# Interface mutations in a minibinder against TorS

The target is the TMAO reductase system sensor TorS from Thalassobacter.

Target sequence: MIDWDRVAELRDEIGAEDLATVIEMFLEEVAEKLQEVMDGSSKAALSEDMHFLRSSALNIGFLKLAEMCAAVEEKAGVGHLNADIAAISACYEASAKELREHEGIRAA

Starting binder sequence: MSREERIAALKAKIGRYEKLEPIALKIRNVEEAKANDPNPPDPPRARGPFRNAREEFDHVSRKLPELKAELREVQAQ

The predicted pose of the binder on its target:
Amino acid sequence: MIDWDRVAELRDEIGAEDLATVIEMFLEEVAEKLQEVMDGSSKAALSEDMHFLRSSALNIGFLKLAEMCAAVEEKAGVGHLNADIAAISACYEASAKELREHEGIRAA
Amino acid sequence: MSREERIAALKAKIGRYEKLEPIALKIRNVEEAKANDPNPPDPPRARGPFRNAREEFDHVSRKLPELKAELREVQAQ
Repeated sequence: MIDWDRVAELRDEIGAEDLATVIEMFLEEVAEKLQEVMDGSSKAALSEDMHFLRSSALNIGFLKLAEMCAAVEEKAGVGHLNADIAAISACYEASAKELREHEGIRAA
Repeated sequence: MSREERIAALKAKIGRYEKLEPIALKIRNVEEAKANDPNPPDPPRARGPFRNAREEFDHVSRKLPELKAELREVQAQ
């Protein structure tokens, strides 16, 4: 799901505050795009948006989300995306939960 | 989407991208230095992180003026 070695590396390189900001902004971008697709907004730019989200996910180590974004990017022009969007939504929730629980268990 | 809702959404996205841009640049610069390291660690780190960091920064830098122009157009209506 998440490459924790990459997350730790970024934390060391840019600081915990900037890392938290970039992760938060990434998760907000994913949530916004998922809402746009669920609302039936135009899918004309979906391939480009998924390409950006894939690059962002890989940059911060969200490996599973990156895989899902790549799948949607590949299928964006052909329709029938409901299953792929549901998979990204589930992956988004699981990734956010894993991140939250990792930080909350750190003191053990 | 109403005009007011569209304005609010554009402003929110502009704010996120403005906050993200300097951080994306910082990451790009760090990853560029690692990609140019003549003595990479063993095993060699993949060169993908610099590509990903560059793509993210390039996207944010390109989109910001486009989003601001879109906001001005909507506000002028």

All structures and outcomes described here come from computational prediction, and none from measurement.

## Helix 1 near target Met25

Trial 1 introduces L20Y+D58N into the starting design, and predicted binding is improved. Binder Leu20, on helix 1, rests against target Val22, while the larger tyrosine reaches both Val22 and Met25. Binder position 58, on helix 2, has no persistent target contact in either form. Wider coverage of nonpolar surface is a plausible cause, although the mutations are not tested separately. Both enter the parent sequence, the best design so far, on which each new trial is built and against which it is judged.

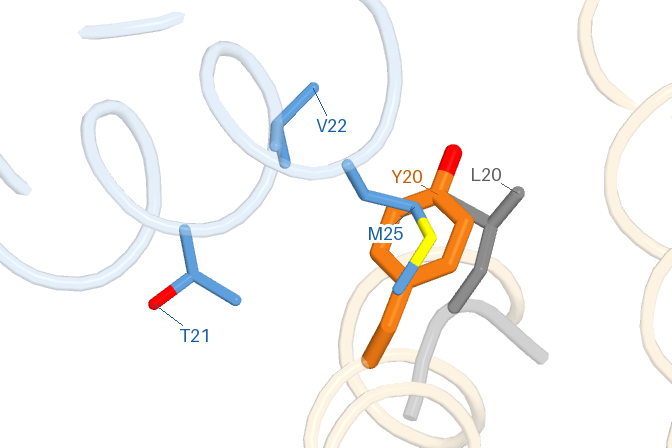
L20Y is shown with the old side chain in gray, the new one in orange, and target Thr21, Val22 and Met25 in blue. Dashes in these pictures mark polar contacts in a single prediction; the description keeps to bonds found in a majority of the models.

## Helix 2 near target Arg6 and Ser55

With P49D+N52D in trial 2, predicted binding is essentially unchanged. Binder Pro49 has no lasting partner, whereas Asp49 forms a salt bridge with target Arg6, close to the like charge of Glu9. Binder Asp52 keeps the asparagine's hydrogen bond to target Ser55 but loses its packing against Leu58 and Asn59. A gain and a loss may cancel here. Neither mutation is retained.

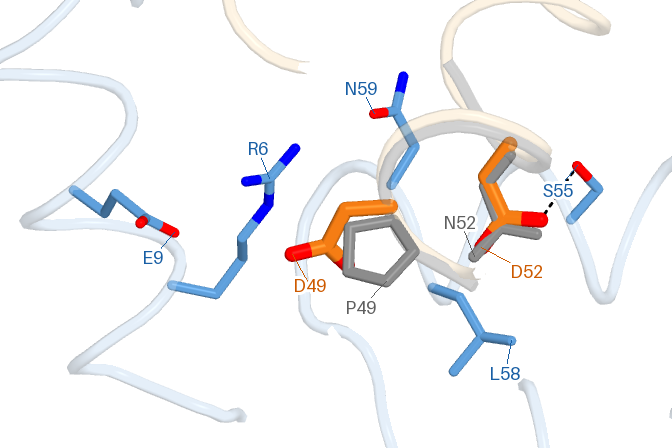
P49D+N52D is shown with target Arg6, Glu9, Ser55, Leu58 and Asn59.

## The contact face of helix 1

In trial 3, R16H+Y20V+I27L is expected to give a much weaker binder. In the parent sequence, Arg16 pairs with target Glu28, Tyr20 covers target Val22 and Met25, and Ile27 lies against target Leu10 and Ile14. The variant cannot be placed reliably on the target, so its contacts offer no explanation. It is discarded.

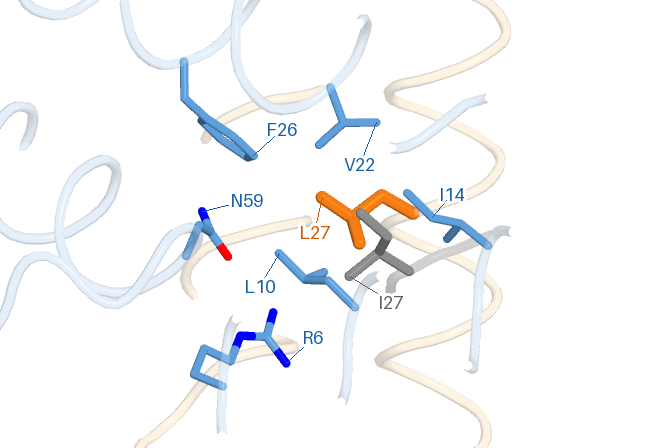
I27L is shown among target Arg6, Leu10, Ile14, Val22, Phe26 and Asn59.

Trial 4 tests I23Y+I27V+K34P, and the modelled interface deteriorates sharply. The binder shifts, with its residue 23 moving from target Asp18 and Thr21 to Glu13 and Ile14. The shorter binder Val27 loses target Leu10 and Ile14, and binder Pro34 lacks the lysine's salt bridges to target Glu9 and Glu13. Proline may also disturb the helix. Any of these could contribute, and the parent sequence stays.

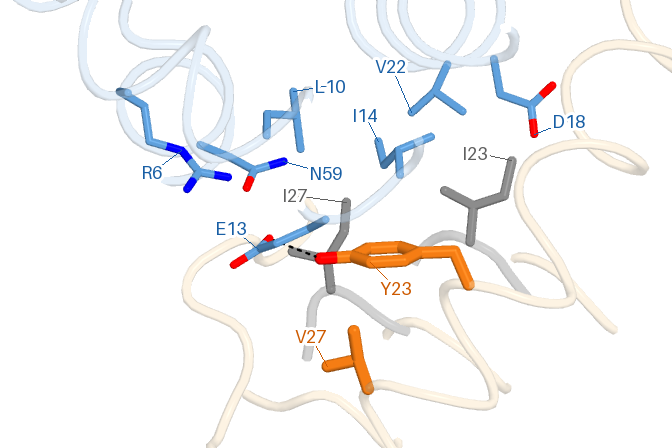
I23Y+I27V is shown with nearby target residues, including Leu10, Glu13, Ile14 and Asp18.

## Helix 2 near target Ser55 and Asn59

N52D alone, in trial 5, reduces predicted binding. Binder Asp52 still lies against target Leu58 and Asn59, but loses the hydrogen bond and packing that asparagine makes with Ser55. Aspartate has nearly the same shape, so the cost may come from placing a charge in a closely packed site or from removing the amide's hydrogen bond donor. Binder Asn52 is kept.

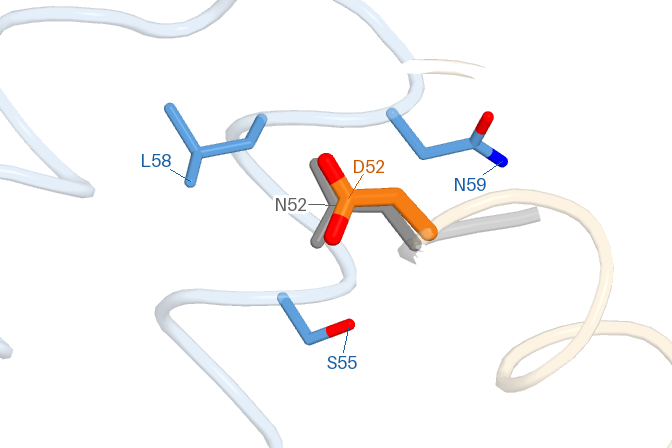
N52D is shown beside target Ser55, Leu58 and Asn59.

## Helix 1 near target Asp18

Trial 6 combines R16K+Y17F+I23E, and predicted binding is greatly reduced. Binder Lys16 preserves the salt bridge to target Glu28. Binder Phe17 keeps the tyrosine's packing against target Met25 and Glu29, but cannot hydrogen bond to Glu29. Replacing binder Ile23 with glutamate puts a negative charge beside target Asp18. Repulsion and the missing hydrogen bond are both plausible costs, and the set is dropped.

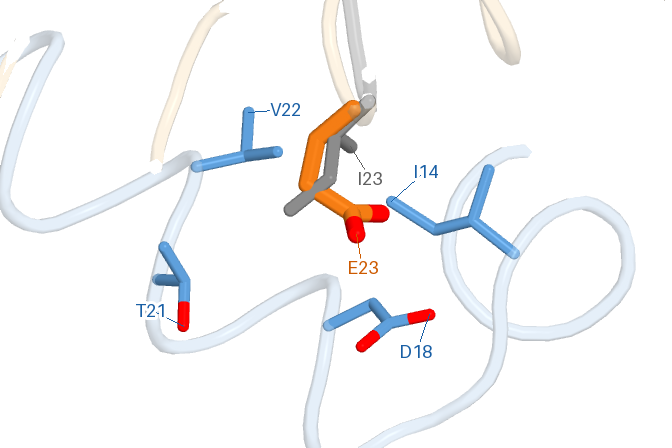
I23E is shown with target Ile14, Asp18, Thr21 and Val22.

The I23K variant of trial 7 is expected to be a weaker binder. Binder Lys23 keeps the isoleucine's contacts with target Asp18 and Thr21, reaches Val22 and adds a salt bridge to Asp18. These local gains do not explain the result. On helix 2, binder Asn52 loses its packing against target Asn59, and binder Glu56 its hydrogen bond to target Ser56, which may offset them. The parent sequence keeps Ile23.

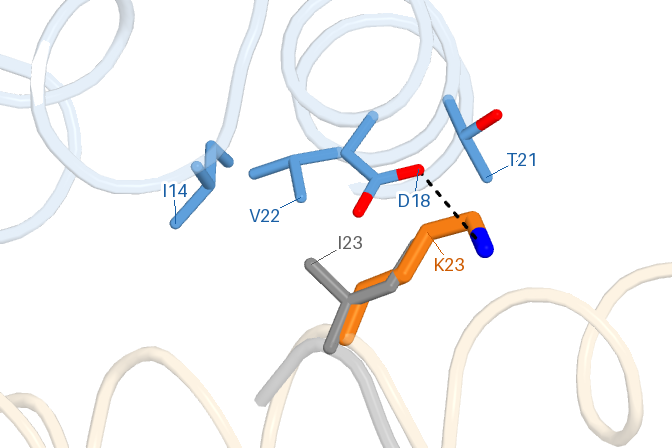
I23K is shown with target Ile14, Asp18, Thr21 and Val22.

## The charged patch around target Arg6

Trial 8 makes P49D alone, and the modelled interface improves. Where proline has no stable contact, binder Asp49 pairs with target Arg6, and binder Arg45 gains a salt bridge to Asp3 in a target loop. These pairings appear to outweigh the aspartate's proximity to target Glu9 and the lost hydrogen bond between binder Glu56 and target Ser56. The result suggests that N52D masks this benefit in trial 2. P49D joins the parent sequence.

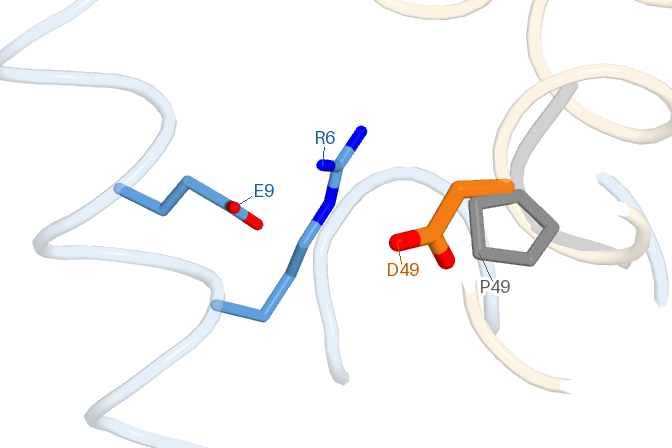
P49D is shown beside target Arg6 and Glu9.

After E31A in trial 9, predicted binding is about the same. Binder Glu31, on helix 1, forms a salt bridge with target Arg6 but also sits near the acidic Glu9 and Glu13. Alanine makes no consistent contact, so attraction and repulsion are removed together and may roughly balance. The parent sequence retains Glu31.

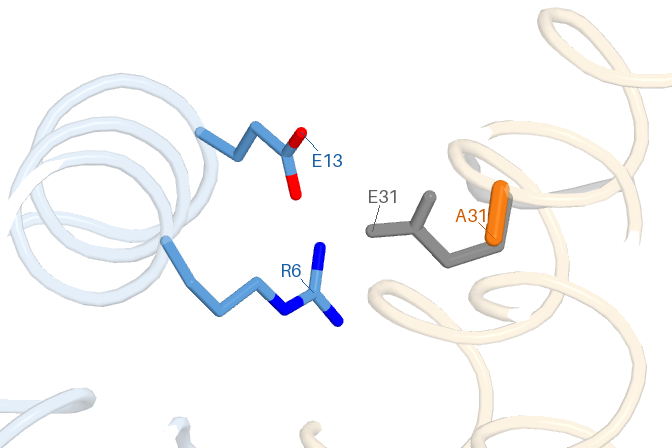
E31A is shown beside target Arg6 and Glu13.

## Contacts with target Thr21 and Asn59

In trial 10, K19A+N52D reduces predicted binding. Alanine at binder position 19 gives up the lysine's contact with target Thr21. Binder Asp52 holds the hydrogen bond to target Ser55 this time, while binder Arg51 comes near the like charge of target Arg54. The outcome agrees with aspartate being unfavorable at position 52, although K19A may share the cost. Neither is adopted.

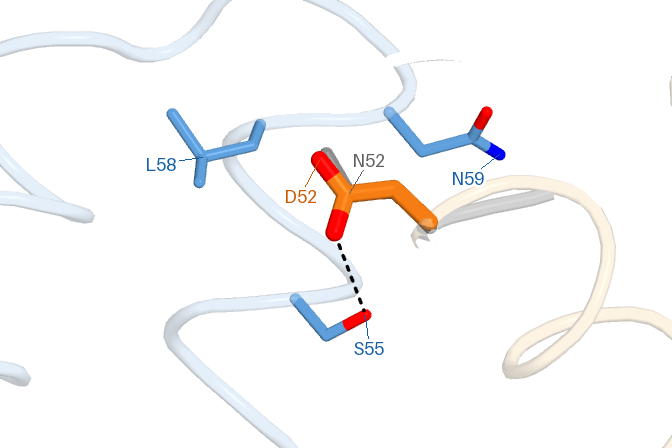
N52D is shown with target Ser55, Leu58 and Asn59.

Trial 11 applies I23A+N52D, and the modelled interface deteriorates markedly. The small binder Ala23 still touches target Asp18 but no longer reaches Thr21. Binder Asp52 keeps its bond to target Ser55 and leans on Leu58 in place of Asn59. The salt bridge from binder Asp49 to target Arg6 also disappears. The larger drop than in trial 10 suggests that side chain bulk matters more at binder position 23 than at 19. The parent sequence stands.

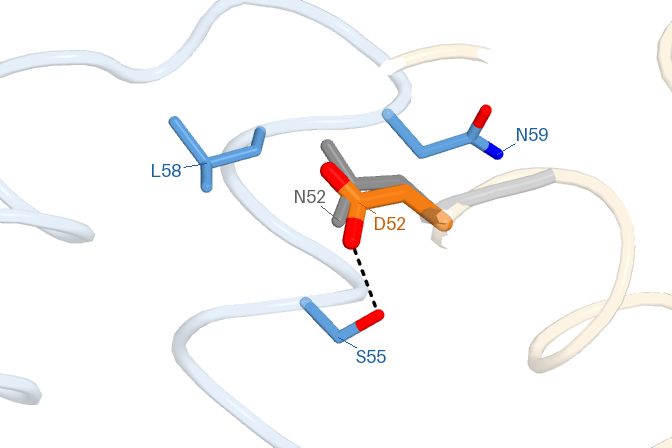
Target Ser55, Leu58 and Asn59 are drawn around N52D.

## Helix 1 near target Val22 and Phe26

Trial 12 introduces I23K+A24I+V30A, and the variant is expected to be a stronger binder. Binder Ala24 has no regular partner, but isoleucine there reaches the aromatic ring of target Phe26. Binder Lys23 forms a salt bridge with target Asp18 and trades contact with Thr21 for Val22, while binder Ala30 touches target Glu13 as valine does. Elsewhere, binder Ile27 gains target Val22, and binder Asn52 exchanges packing against target Asn59 for a backbone hydrogen bond.

Because I23K alone is unfavorable in an earlier parent sequence, the new hydrophobic contact is an attractive explanation, but no variant isolates A24I. All three mutations are carried forward.

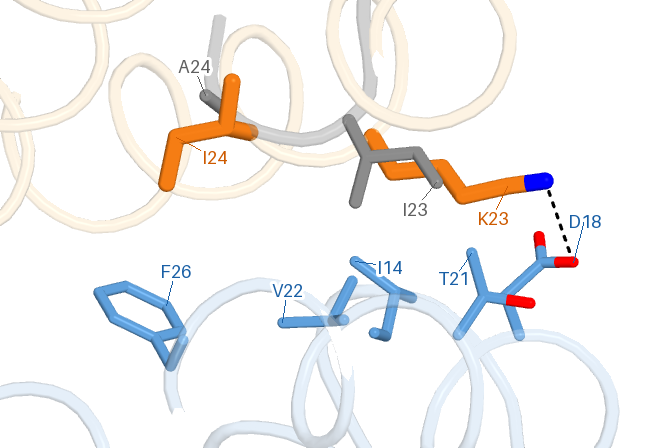
I23K+A24I is shown with target Ile14, Asp18, Thr21, Val22 and Phe26.

With I24R in trial 13, predicted binding is greatly reduced. Binder Arg24 leaves target Phe26 and pairs with Glu13, near the positive charge of target Arg6. On helix 2, binder Arg45 loses target Glu9, and binder Asn52 and Ala53 lose their backbone hydrogen bonds with target Asn59. A new salt bridge seems a poor exchange for nonpolar packing and the seating of the other helix. Binder Ile24 stays.

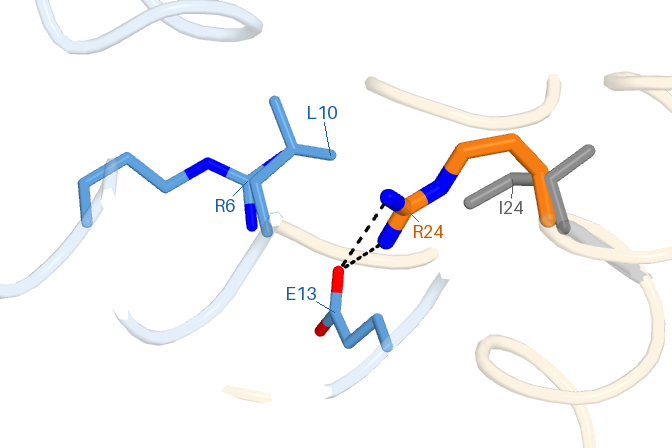
I24R is shown with target Arg6, Leu10 and Glu13, with the old binder superimposed on the new pose.

Trial 14 tests I24K+E31V+R45K, which is expected to yield a far weaker binder. Binder Lys24 also leaves target Phe26, turning to Met25 and Glu29, and binder Tyr17 loses its contacts with those same residues. Binder Val31 cannot pair with target Arg6 and only grazes Glu13. Binder Lys45 keeps the salt bridge to target Glu9 but not to Asp3. The result fits a nonpolar preference at position 24, though the effects cannot be separated. None of the mutations is kept.

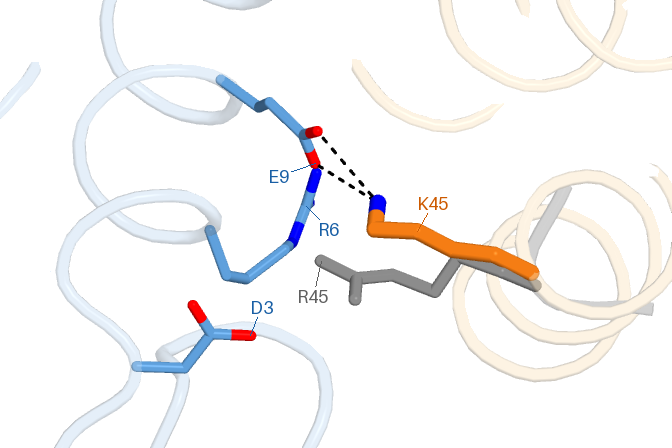
R45K is shown with target Asp3, Arg6 and Glu9.

## Helix 1 near target Glu29

The modelled interface deteriorates with Y17I+D49A in trial 15. Binder Tyr17 lies across target Met25 and Glu29 and hydrogen bonds to the latter, whereas isoleucine makes only glancing contact with them. Binder Ala49 gives up the salt bridge to target Arg6. New salt bridges from binder Lys13 to target Glu28 and Glu29 may compensate in part. The parent sequence is unaltered.

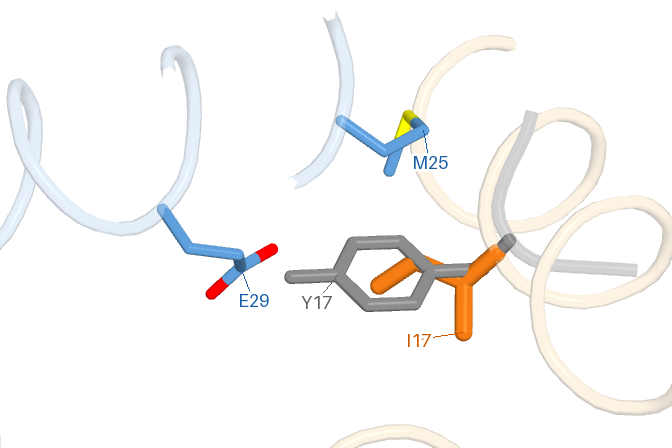
Y17I is shown beside target Met25 and Glu29.

Trial 16 makes the single mutation Y17F, and predicted binding is sharply reduced. The ring still meets target Met25 and Glu29, but the hydrogen bond goes with the hydroxyl. Farther away, binder Ile27 loses target Val22 and binder Asp49 loses its pairing with target Arg6, so the hydroxyl may help position the whole binder. Isoleucine also lacks this group, yet trial 15 suffers less, which suggests that the cost depends on how other contacts adjust. Binder Tyr17 is retained.

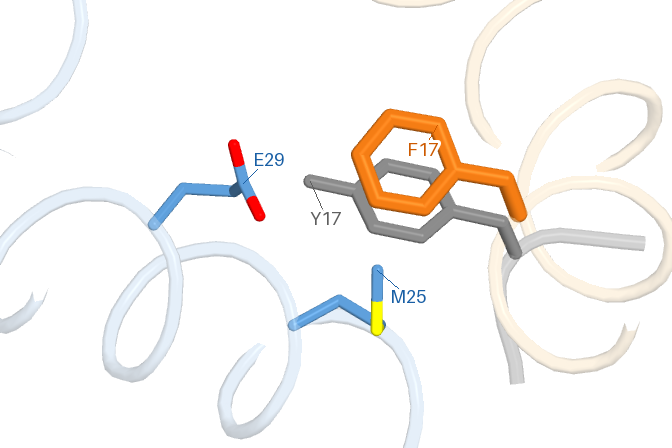
Y17F is shown beside target Met25 and Glu29.

## The acidic surface at target Asp3, Glu9 and Glu13

In trial 17, E31Q+R45S+D49E causes the modelled interface to deteriorate severely. Binder Gln31 replaces a salt bridge to target Arg6 with hydrogen bonds to Glu9 and Glu13. The short, neutral binder Ser45 loses target Asp3 and Glu9. Binder Glu49, longer than aspartate, misses target Arg6 while remaining near the like charge of Glu9. The combined loss of charge pairs probably accounts for the decline, and the variant is set aside.

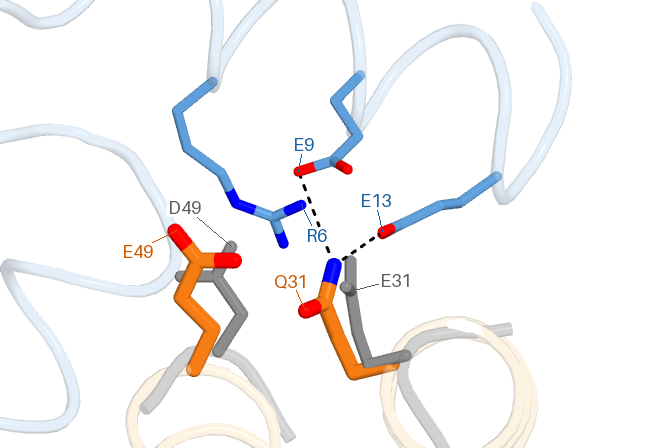
E31Q+D49E is shown with target Arg6, Glu9 and Glu13.

The K34A+R45E variant of trial 18 is expected to be a much weaker binder. In the parent sequence, Lys34 pairs with target Glu9 and Glu13, and Arg45 with target Asp3 and Glu9. The mutations remove one positive charge and reverse the other opposite this acidic surface. Electrostatic mismatch is a reasonable inference, but the prediction gives no dependable arrangement of the complex in which to check it. Neither mutation is kept.

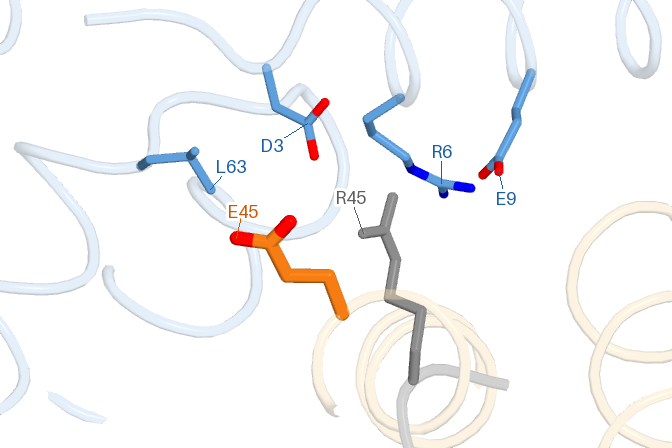
R45E is shown with target Asp3, Arg6, Glu9 and Leu63.

## The whole interface

The best design is the parent sequence established in trial 12, carrying L20Y+I23K+A24I+V30A+P49D+D58N. Its interface is modelled with confidence, and it is expected to be a much stronger binder than the starting design.

Final binder sequence: MSREERIAALKAKIGRYEKYEPKILKIRNAEEAKANDPNPPDPPRARGDFRNAREEFNHVSRKLPELKAELREVQAQ

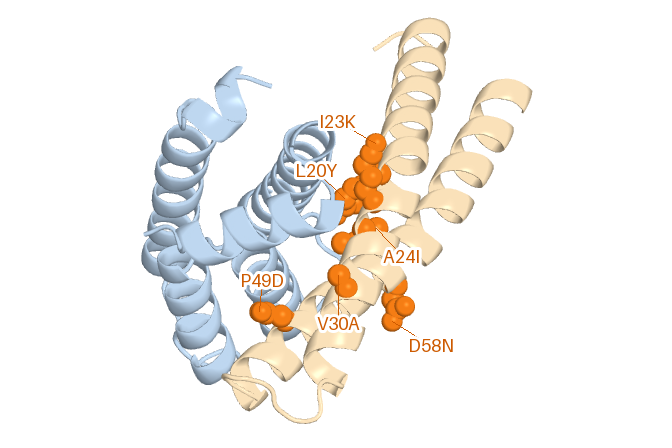
The final complex is shown with the target in pale blue, the binder in pale orange and the side chains that differ from the start as orange spheres.

On binder helix 1, the predictions favor an aromatic and aliphatic face: Tyr20 against target Val22 and Met25, Ile24 against target Phe26, and Ile27 against target Leu10, Ile14 and Val22. Binder position 17 is best served by tyrosine, which combines packing with a hydrogen bond to target Glu29. Single mutations support the choices at positions 17 and 24, while the evidence at 20 and 27 comes from combinations. Binder position 23 appears to need a sizeable side chain, either isoleucine or, in company with A24I+V30A, lysine.

Around that face, the predictions favor matched charges, with binder Asp49 opposite target Arg6, and binder Lys34 and Arg45 opposite the patch formed by target Asp3, Glu9 and Glu13. They also favor a neutral asparagine at binder position 52, beside target Ser55, Leu58 and Asn59. Binder Glu31, whose surroundings are of mixed charge, can become alanine with little predicted effect.

The changes to the binder that the predictions disfavor are a positive charge at position 24, aspartate at 52 and loss of the Tyr17 hydroxyl. On the less direct evidence of combined mutations, they also disfavor glutamate, alanine or tyrosine at 23 and removal of the positive charges at 34 and 45.